# Designing a nanobody against a phage head-tail joining protein

Our target is a phage head-tail joining protein from Paracoccaceae: MAQTQGAPLSRGKELLIRDRLVTFERRAETGRNALNEPTFTWAEIGRSWGAVENLGAQEQVALQTEGMVAAVRVLVLDTPLARSVSLVDRIRVLGETWDLVGRGPHAVRRGIFAFTAARASPGVAP

We start with this nanobody, numbered sequentially along its chain: DVQLVESGGGLVQPGGSLRLSCAASESLLNIPLMAWYRQGPGEQRELVAVIFLSGSTNYADSVKGRFTISRDNAKNMVYLLMSNLRPEDTAVYYCNRQVGDPWGQGTQVTVSS

Predicted complex (target, then binder):
């Protein structure tokens, strides 16, 4: 009788708690101004529960020099809604509005889609 | 591979204005964040202004209210309009996507009293 295999894999998945409501927005043209330039509003295109994480140290250095840009990782389920969001769209989460500087399937967490979200932060302390 | 070429620098009197240009070798729609930096004589390079694809901007306190960053996606250009220039604005100005990318030659701005 062959011996049992090694111990059970105790590779616990890190728990991803998606407890933040993430709202996706897209510009929708509303008309033209007196100079015949297009005008826009931001319209909600969907919502998803998500997790918000800090960036890795190297990526944070690239994006947040001198405090003028704040950035986070936003993780949601990999759905058609999430995949439809492009870099010209924006996200509302944590009571703030964020521009997108990156997007794609999460490299390690299966079924998760990731955004790198950034905003112009205040130049002074709160 | 994105190449960014700065231009528009020159000699200007205090209180004057100057517009810097940054020409991109690829579509600005693929570059969600653009920035202007400057380096004065004997100083470290500092971030001056940022602009996102959405049009959101931010500025260093030293230039807020005097400088305006803008982007023209149709022309693949990013601009820095500098107004009310001071001698301390004298520097080589650079545009870049992010820290860590290669720097270009920059464009010299000299504000002469």
């Amino acid at each position: 009788m062959a011996q049992t295999q090694g111990a059970p894999l105790s590779r616990g998945k890190e728990l991803l708690i998606r407890d933040r409501l993430v709202t996706f927005e897209r510009r929708a043209e509303t008309g033209r101004n007196a100079l015949n330039e297009p005008t826009f509003t931001w319209a909600e295109i969907g919502r998803s529960w998500g997790a918000v994480e800090n960036l890795g140290a190297q990526e944070q250095v690239a994006l947040q020099t001198e405090g003028m840009v704040a950035a986070v990782r936003v993780l949601v389920l990999d759905t058609p809604l999430a995949r439809s969001v492009s870099l010209v769209d924006r996200i509302r989460v944590l009571g703030e509005t964020w521009d997108l500087v990156g997007r794609g399937p999460h490299a390690v967490r299966r079924g998760i889609f990731a955004f790198t979200a950034a905003r112009a932060s205040p130049g002074v302390a709160p | 591979d994105v190449q960014l070429v700065e231009s528009g620098g020159g000699l200007v009197q205090p209180g004057g204005s100057l517009r810097l240009s940054c020409a991109a070798s690829e579509s600005l729609l693929n570059i969600p964040l653009m920035a202007w930096y400057r380096q004065g004589p004997g100083e470290q390079r500092e971030l001056v202004a940022v602009i996102f694809l959405s049009g959101s901007t931010n500025y260093a306190d030293s230039v807020k209210g005097r400088f305006t960053i803008s982007r023209d996606n149709a022309k693949n250009m990013v601009y820095l309009l500098m107004s009310n220039l001071r001698p301390e604005d004298t520097a080589v100005y650079y545009c870049n996507r992010q820290v860590g990318d290669p720097w270009g030659q920059g464009t010299q701005v000299t504000v002469s009293s």

Every structure and outcome here is computed rather than measured, with binding predicted from a model's assessment of the interface.

## Step 1: F52Y, T57A

We begin in the nanobody's CDR2. F52 lies against target V69, D99, V101, A118, R119 and A120, while T57 just grazes A120. In the prediction, the F52Y and T57A change seems to hurt badly. The model can no longer place the nanobody reliably. Perhaps tyrosine's hydroxyl fits poorly, but we can't separate the two replacements.

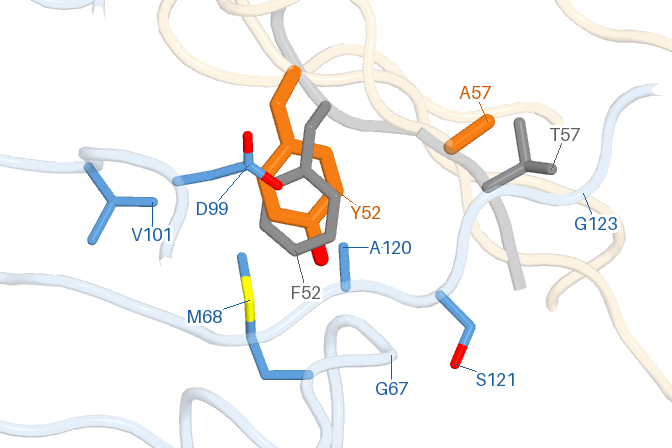
F52Y and T57A, with old side chains gray, new ones orange, and target residues including D99, V101 and A120 blue. Dashes in these pictures mark polar contacts in a single prediction; the text counts only contacts that most of the models share.

## Step 2: F52D, S56L, N58D

Now F52 changes along with S56, which hydrogen-bonds to target D99, and N58, which bonds to the target backbone at M68 and S121. This variant is predicted to bind far less avidly than the working design, still our starting sequence. No dependable binding mode emerges, plausibly because new carboxylates are costly to bury and leucine cannot make serine's bond.

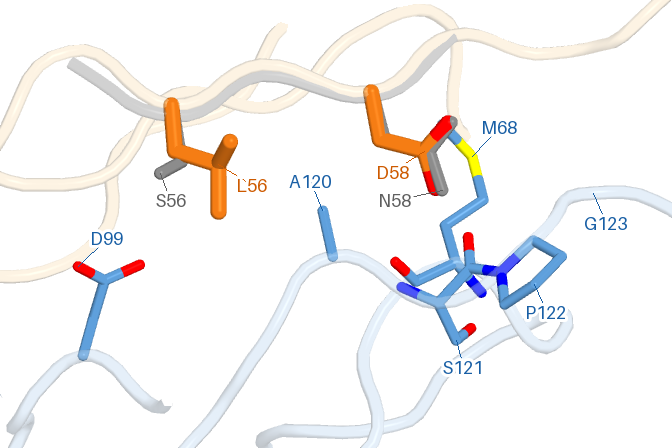
N58D and S56L, laid onto the earlier pose beside target M68, D99 and S121.

## Step 3: V99R

Over in CDR3, V99 brushes target V61 and A62. From what the model says, V99R likely has no real effect on binding. The arginine forms a backbone-to-backbone hydrogen bond with A62, apparently for no net benefit, so we keep valine.

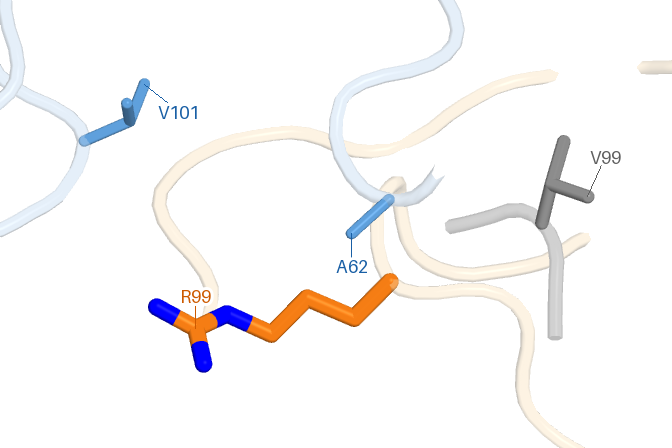
V99R near target A62 and V101, with the old binder laid onto the new pose.

## Step 4: S56F, Q98G, V99R

Here V99R comes with replacements at S56, the partner of target D99, and Q98, which rests on target A62. The combined change seems to hurt predicted binding. The pose is uncertain, though one possible cost is that phenylalanine has no hydroxyl to offer the aspartate.

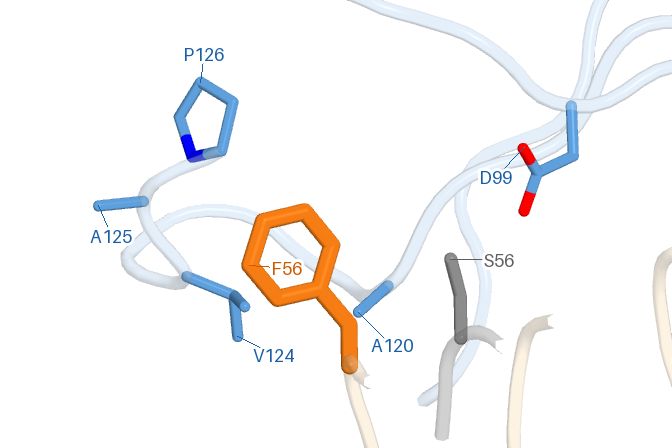
S56F beside target D99, A120 and V124.

## Step 5: Q98E

What if we put a charge on Q98, where it meets the helical target residue A62? The Q98E variant is expected to bind less avidly than the working design. Glutamate only skims A62. Its shape is close to glutamine's, so the charge is the likely problem.

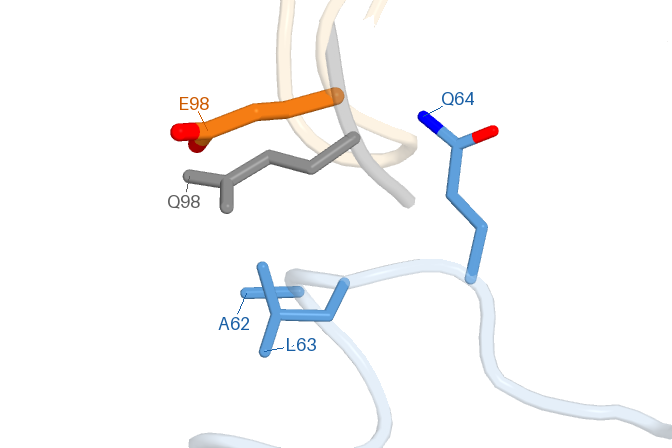
Q98E with target A62, L63 and Q64.

## Step 6: F52R

We return to F52, seated on the target's strands around V69, V101 and A118. From what the model says, F52R likely diminishes binding sharply. We get no trustworthy complex, which suggests that a flexible, charged side chain can't stand in for a ring on this largely nonpolar patch.

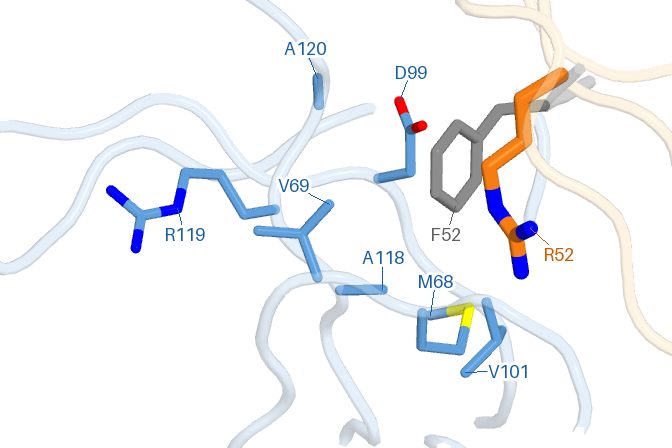
F52R among target V69, D99, V101 and A118.

## Step 7: P32I, N58M, V99H

This step involves every CDR. P32 sits against target L87 and V101, N58 bonds to the target backbone, and V99 lies lightly on target A62. In the model, the triple change seems to hurt a great deal. Losing proline's rigidity could unsettle CDR1, but without a reliable pose we can't assign blame.

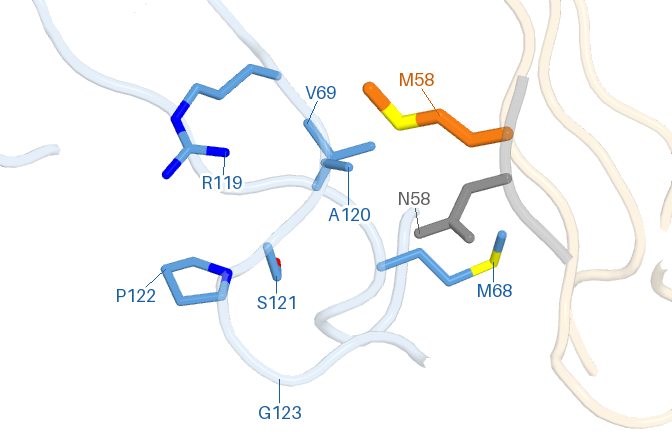
N58M near target M68, A120 and S121.

## Step 8: P32A, L33S, Q98S

Next, P32 changes with its neighbour L33, which grazes target L63 and V101, and with Q98, beside target A62. The variant is predicted to bind much less avidly than the working design. Its placement is unresolved; the smaller CDR1 side chains may leave too little nonpolar surface to cover V101.

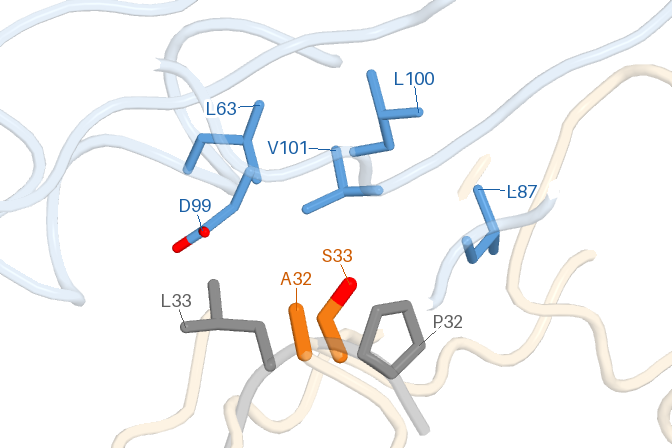
P32A and L33S facing target L63, L87 and V101.

## Step 9: S54T, Y59R, V99R

We're still on the starting sequence, where S54 hydrogen-bonds to target D99, Y59 hardly reaches target M68, and V99 brushes target A62. From what the model says, these replacements together likely enhance binding, and they enter the working design.

T54 keeps the bond to D99, nestles against target W42, and bonds through its backbone to target R27. R99 forms a salt bridge with target E66, while R59 stays peripheral. Threonine's extra methyl may improve the fit, and V99R alone looked neutral, but we can't credit any one replacement.

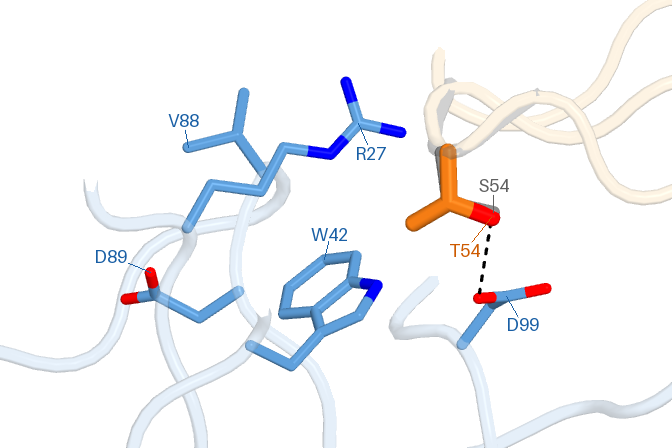
S54T beside target R27, W42 and D99.

## Step 10: P32L, L33Y, F52M

P32, L33 and F52 all converge on target V101, although L33 only just gets there. This change seems to hurt predicted binding severely. The model finds no convincing arrangement. Bulkier CDR1 residues may crowd the patch just as methionine takes away the flat ring.

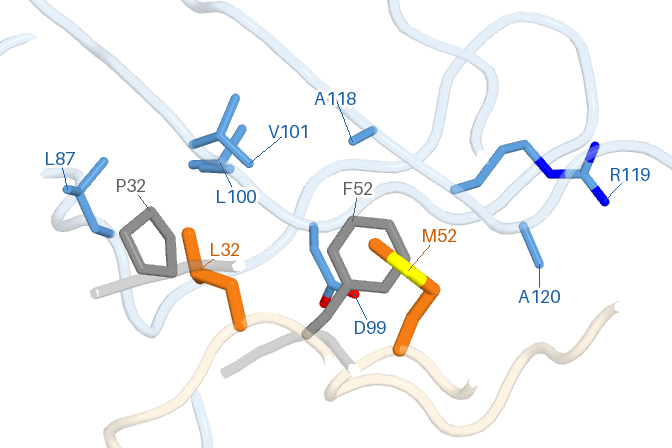
F52M and P32L around target L87, V101 and A118.

## Step 11: L53M, Q98G

In CDR2, L53 leans on the target loop residues L87 and V88; in CDR3, Q98 now only skims target A62. The L53M and Q98G variant is expected to bind less avidly than the working design.

M53 holds V88 but leaves L87. Although R99 gains a bond to the backbone of target V101, T54 loses its bond to target R27, S56 its bond to target D99, and N58 its packing with target A120. CDR2 appears to sit less snugly.

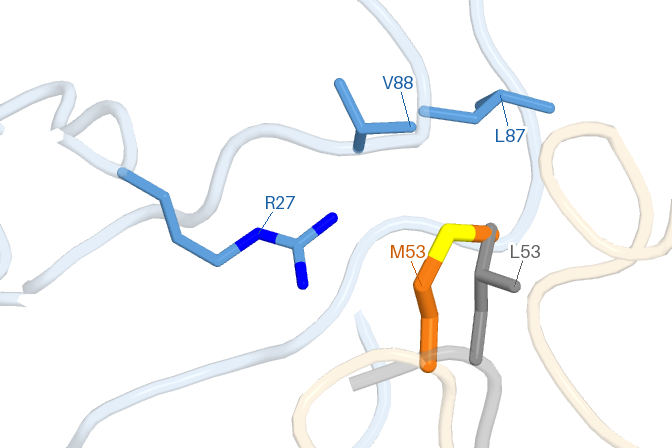
L53M with target R27, L87 and V88.

## Step 12: L53V, T54Y, N96W

L53 contacts target L87 and V88, T54 fits against target W42 and D99, and N96 in CDR3 has no lasting partner. From what the model says, replacing all three likely diminishes binding greatly. We have no reliable contacts to read, but the large aromatics may simply lack room.

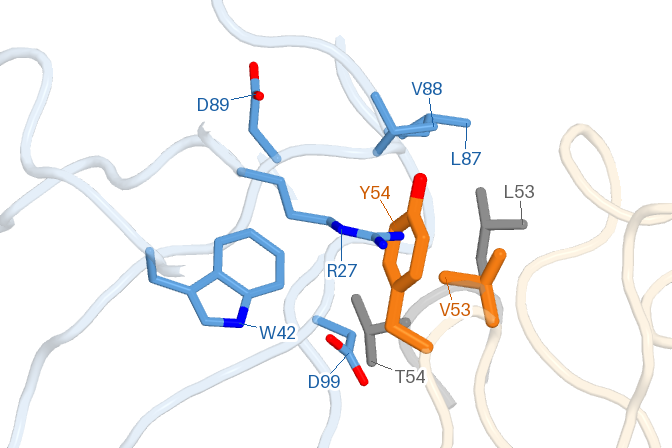
T54Y and L53V near target W42, V88 and D99.

## Step 13: L53M, N58V

L53M, at the target's L87 and V88, is now paired with N58V. Remember that N58 bonds to the backbone of target M68 and S121; it also rests against M68 and A120. In the prediction, this change seems to help, and we carry both replacements forward.

M53 keeps both loop contacts, and V58 nestles against target M68, A120 and V124. Nearby, R59 bonds to the backbone of target A125 and P126, and A60 meets M68. F52 loses target R119, and the R99 salt bridge goes. Nonpolar packing and a hold on the target's tail may outweigh the lost bonds, though neither replacement is tested alone.

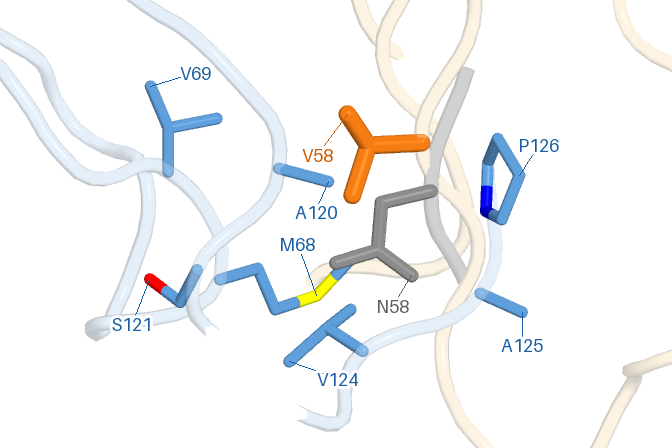
N58V among target M68, A120 and V124.

## Step 14: F52Q

In our new working design, F52 covers target V69, D99, V101 and A118. The F52Q variant is predicted to bind far less avidly. The model can't settle on a complex, presumably because a polar amide is a poor match for those valines and alanine.

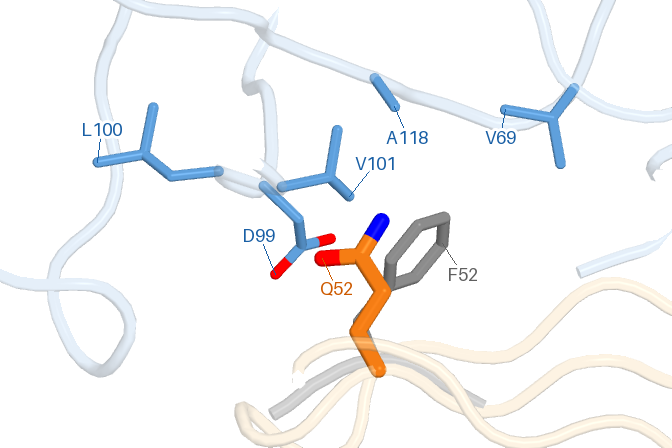
F52Q, laid onto the earlier pose beside target V69, V101 and A118.

## Step 15: F52Y

On that same patch, F52Y by itself adds just a hydroxyl. From what the model says, it likely diminishes binding a great deal. Y52 keeps target D99, V101 and A118 but loses V69, and R59 loses its bond to target A125. The salt bridge from R99 to target E66 returns without rescuing the design. We can infer that the site wants more than a ring: it seems unable to accommodate a polar tip.

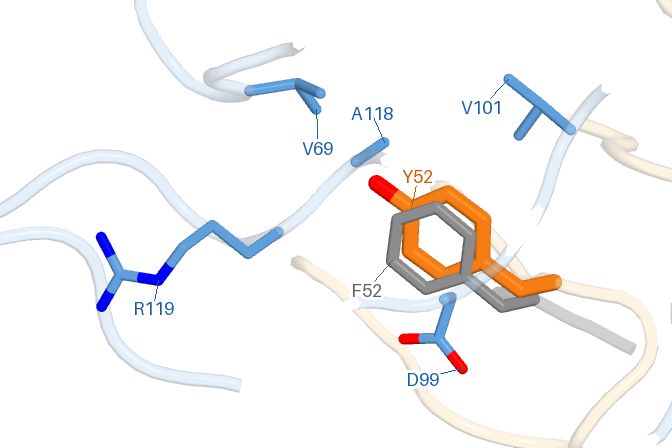
F52Y against target V69, D99, V101 and A118.

## Step 16: Q98G

Q98 now lies against target L63, and Q98G removes its side chain. The change seems to help predicted binding, so it joins the working design. G98 makes a backbone-to-backbone hydrogen bond with target Q64, and V50 regains contact with target V69.

Glycine's small size and flexibility may let CDR3 approach this target loop. Notice that Q98G fared worse in the combinations of steps 4 and 11, so its value may depend on its company.

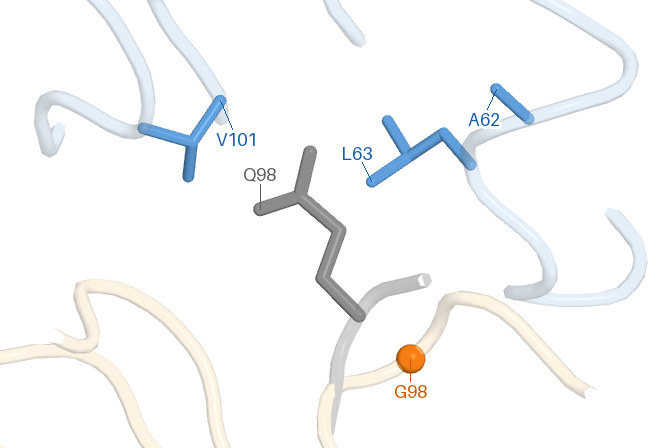
Q98G near target A62, L63 and V101.

## Step 17: P32A, L33G

Both CDR1 residues now press on target V101, and P32 on L87 too. The P32A and L33G variant is expected to bind much less avidly than the working design. A32 preserves proline's contacts, but G33 has no steady partner. L47 and V50 lose their packing with target E66 and V69, although R99 gains a bond to V101's backbone. The missing leucine is our likelier suspect, but it isn't isolated.

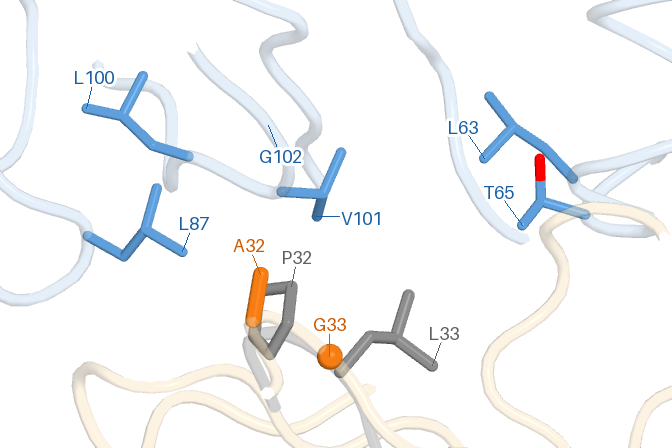
P32A and L33G beside target L63, L87 and V101.

## Step 18: L33I, T54S, V58S

L33 touches target V101, T54 meets target W42 and D99, and V58 covers target M68 and A120. From what the model says, this trio of replacements likely weakens binding substantially.

I33 and S54 keep their partners, and S54 bonds through its backbone to target R27, so the contacts we saw in step 9 don't require threonine. S58, however, makes only glancing contact. L47 loses its bond to target E66, V50 leaves target V69, and A60 leaves M68. That points tentatively to the lost nonpolar bulk at position 58.

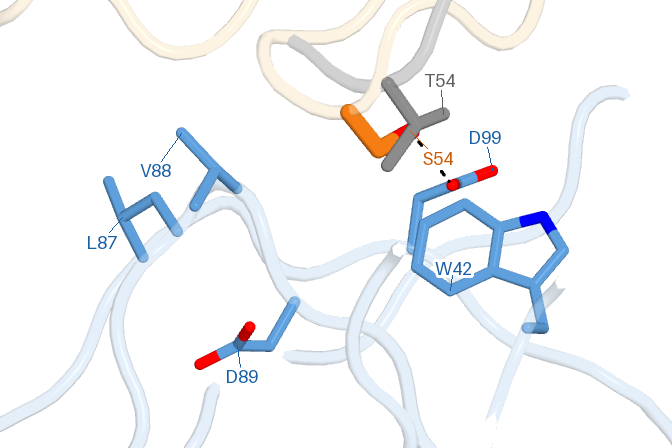
T54S with target W42, V88 and D99.

## What this target wants

Our best design comes from step 16 and is predicted to bind far better than the start. It carries L53M, T54 in place of serine, N58V, Y59R, Q98G and V99R: DVQLVESGGGLVQPGGSLRLSCAASESLLNIPLMAWYRQGPGEQRELVAVIFMTGSTVRADSVKGRFTISRDNAKNMVYLLMSNLRPEDTAVYYCNRGRGDPWGQGTQVTVSS

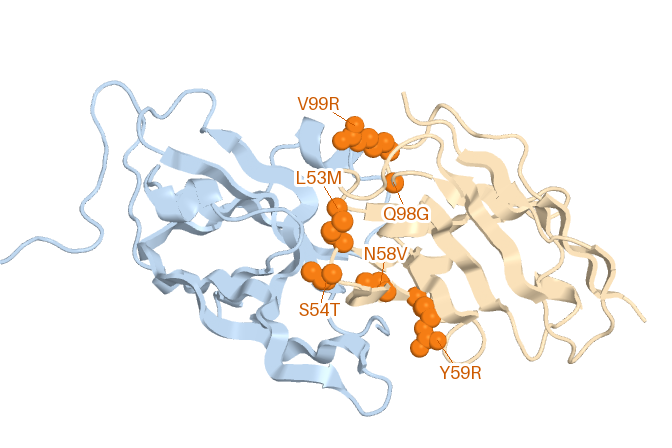
The final complex, with the target pale blue, the binder pale orange, and side chains that differ from the start as orange spheres.

So what do the predictions favor? Above all, they favor phenylalanine at binder position 52, on the target's V69, V101 and A118. Around it they favor nonpolar side chains: P32 and L33 on target V101, V50 on V69, methionine or leucine at 53 on L87 and V88, and valine at 58 on M68 and A120.

At the edges, they favor small hydroxyl-bearing residues at 54 and 56 for target D99, and glycine at 98 beside target Q64. Hydrogen bonds from framework L47 to target E66, and from R59 to the target's tail, complete the modelled grip, while the R99 salt bridge looks dispensable.

They steer us away from polar groups at 52, even tyrosine's hydroxyl, and from a negative charge at 98. Less certainly, since those replacements came in groups, they also discourage stripping the bulk from 33 or 58, or putting large side chains at 54 and 56.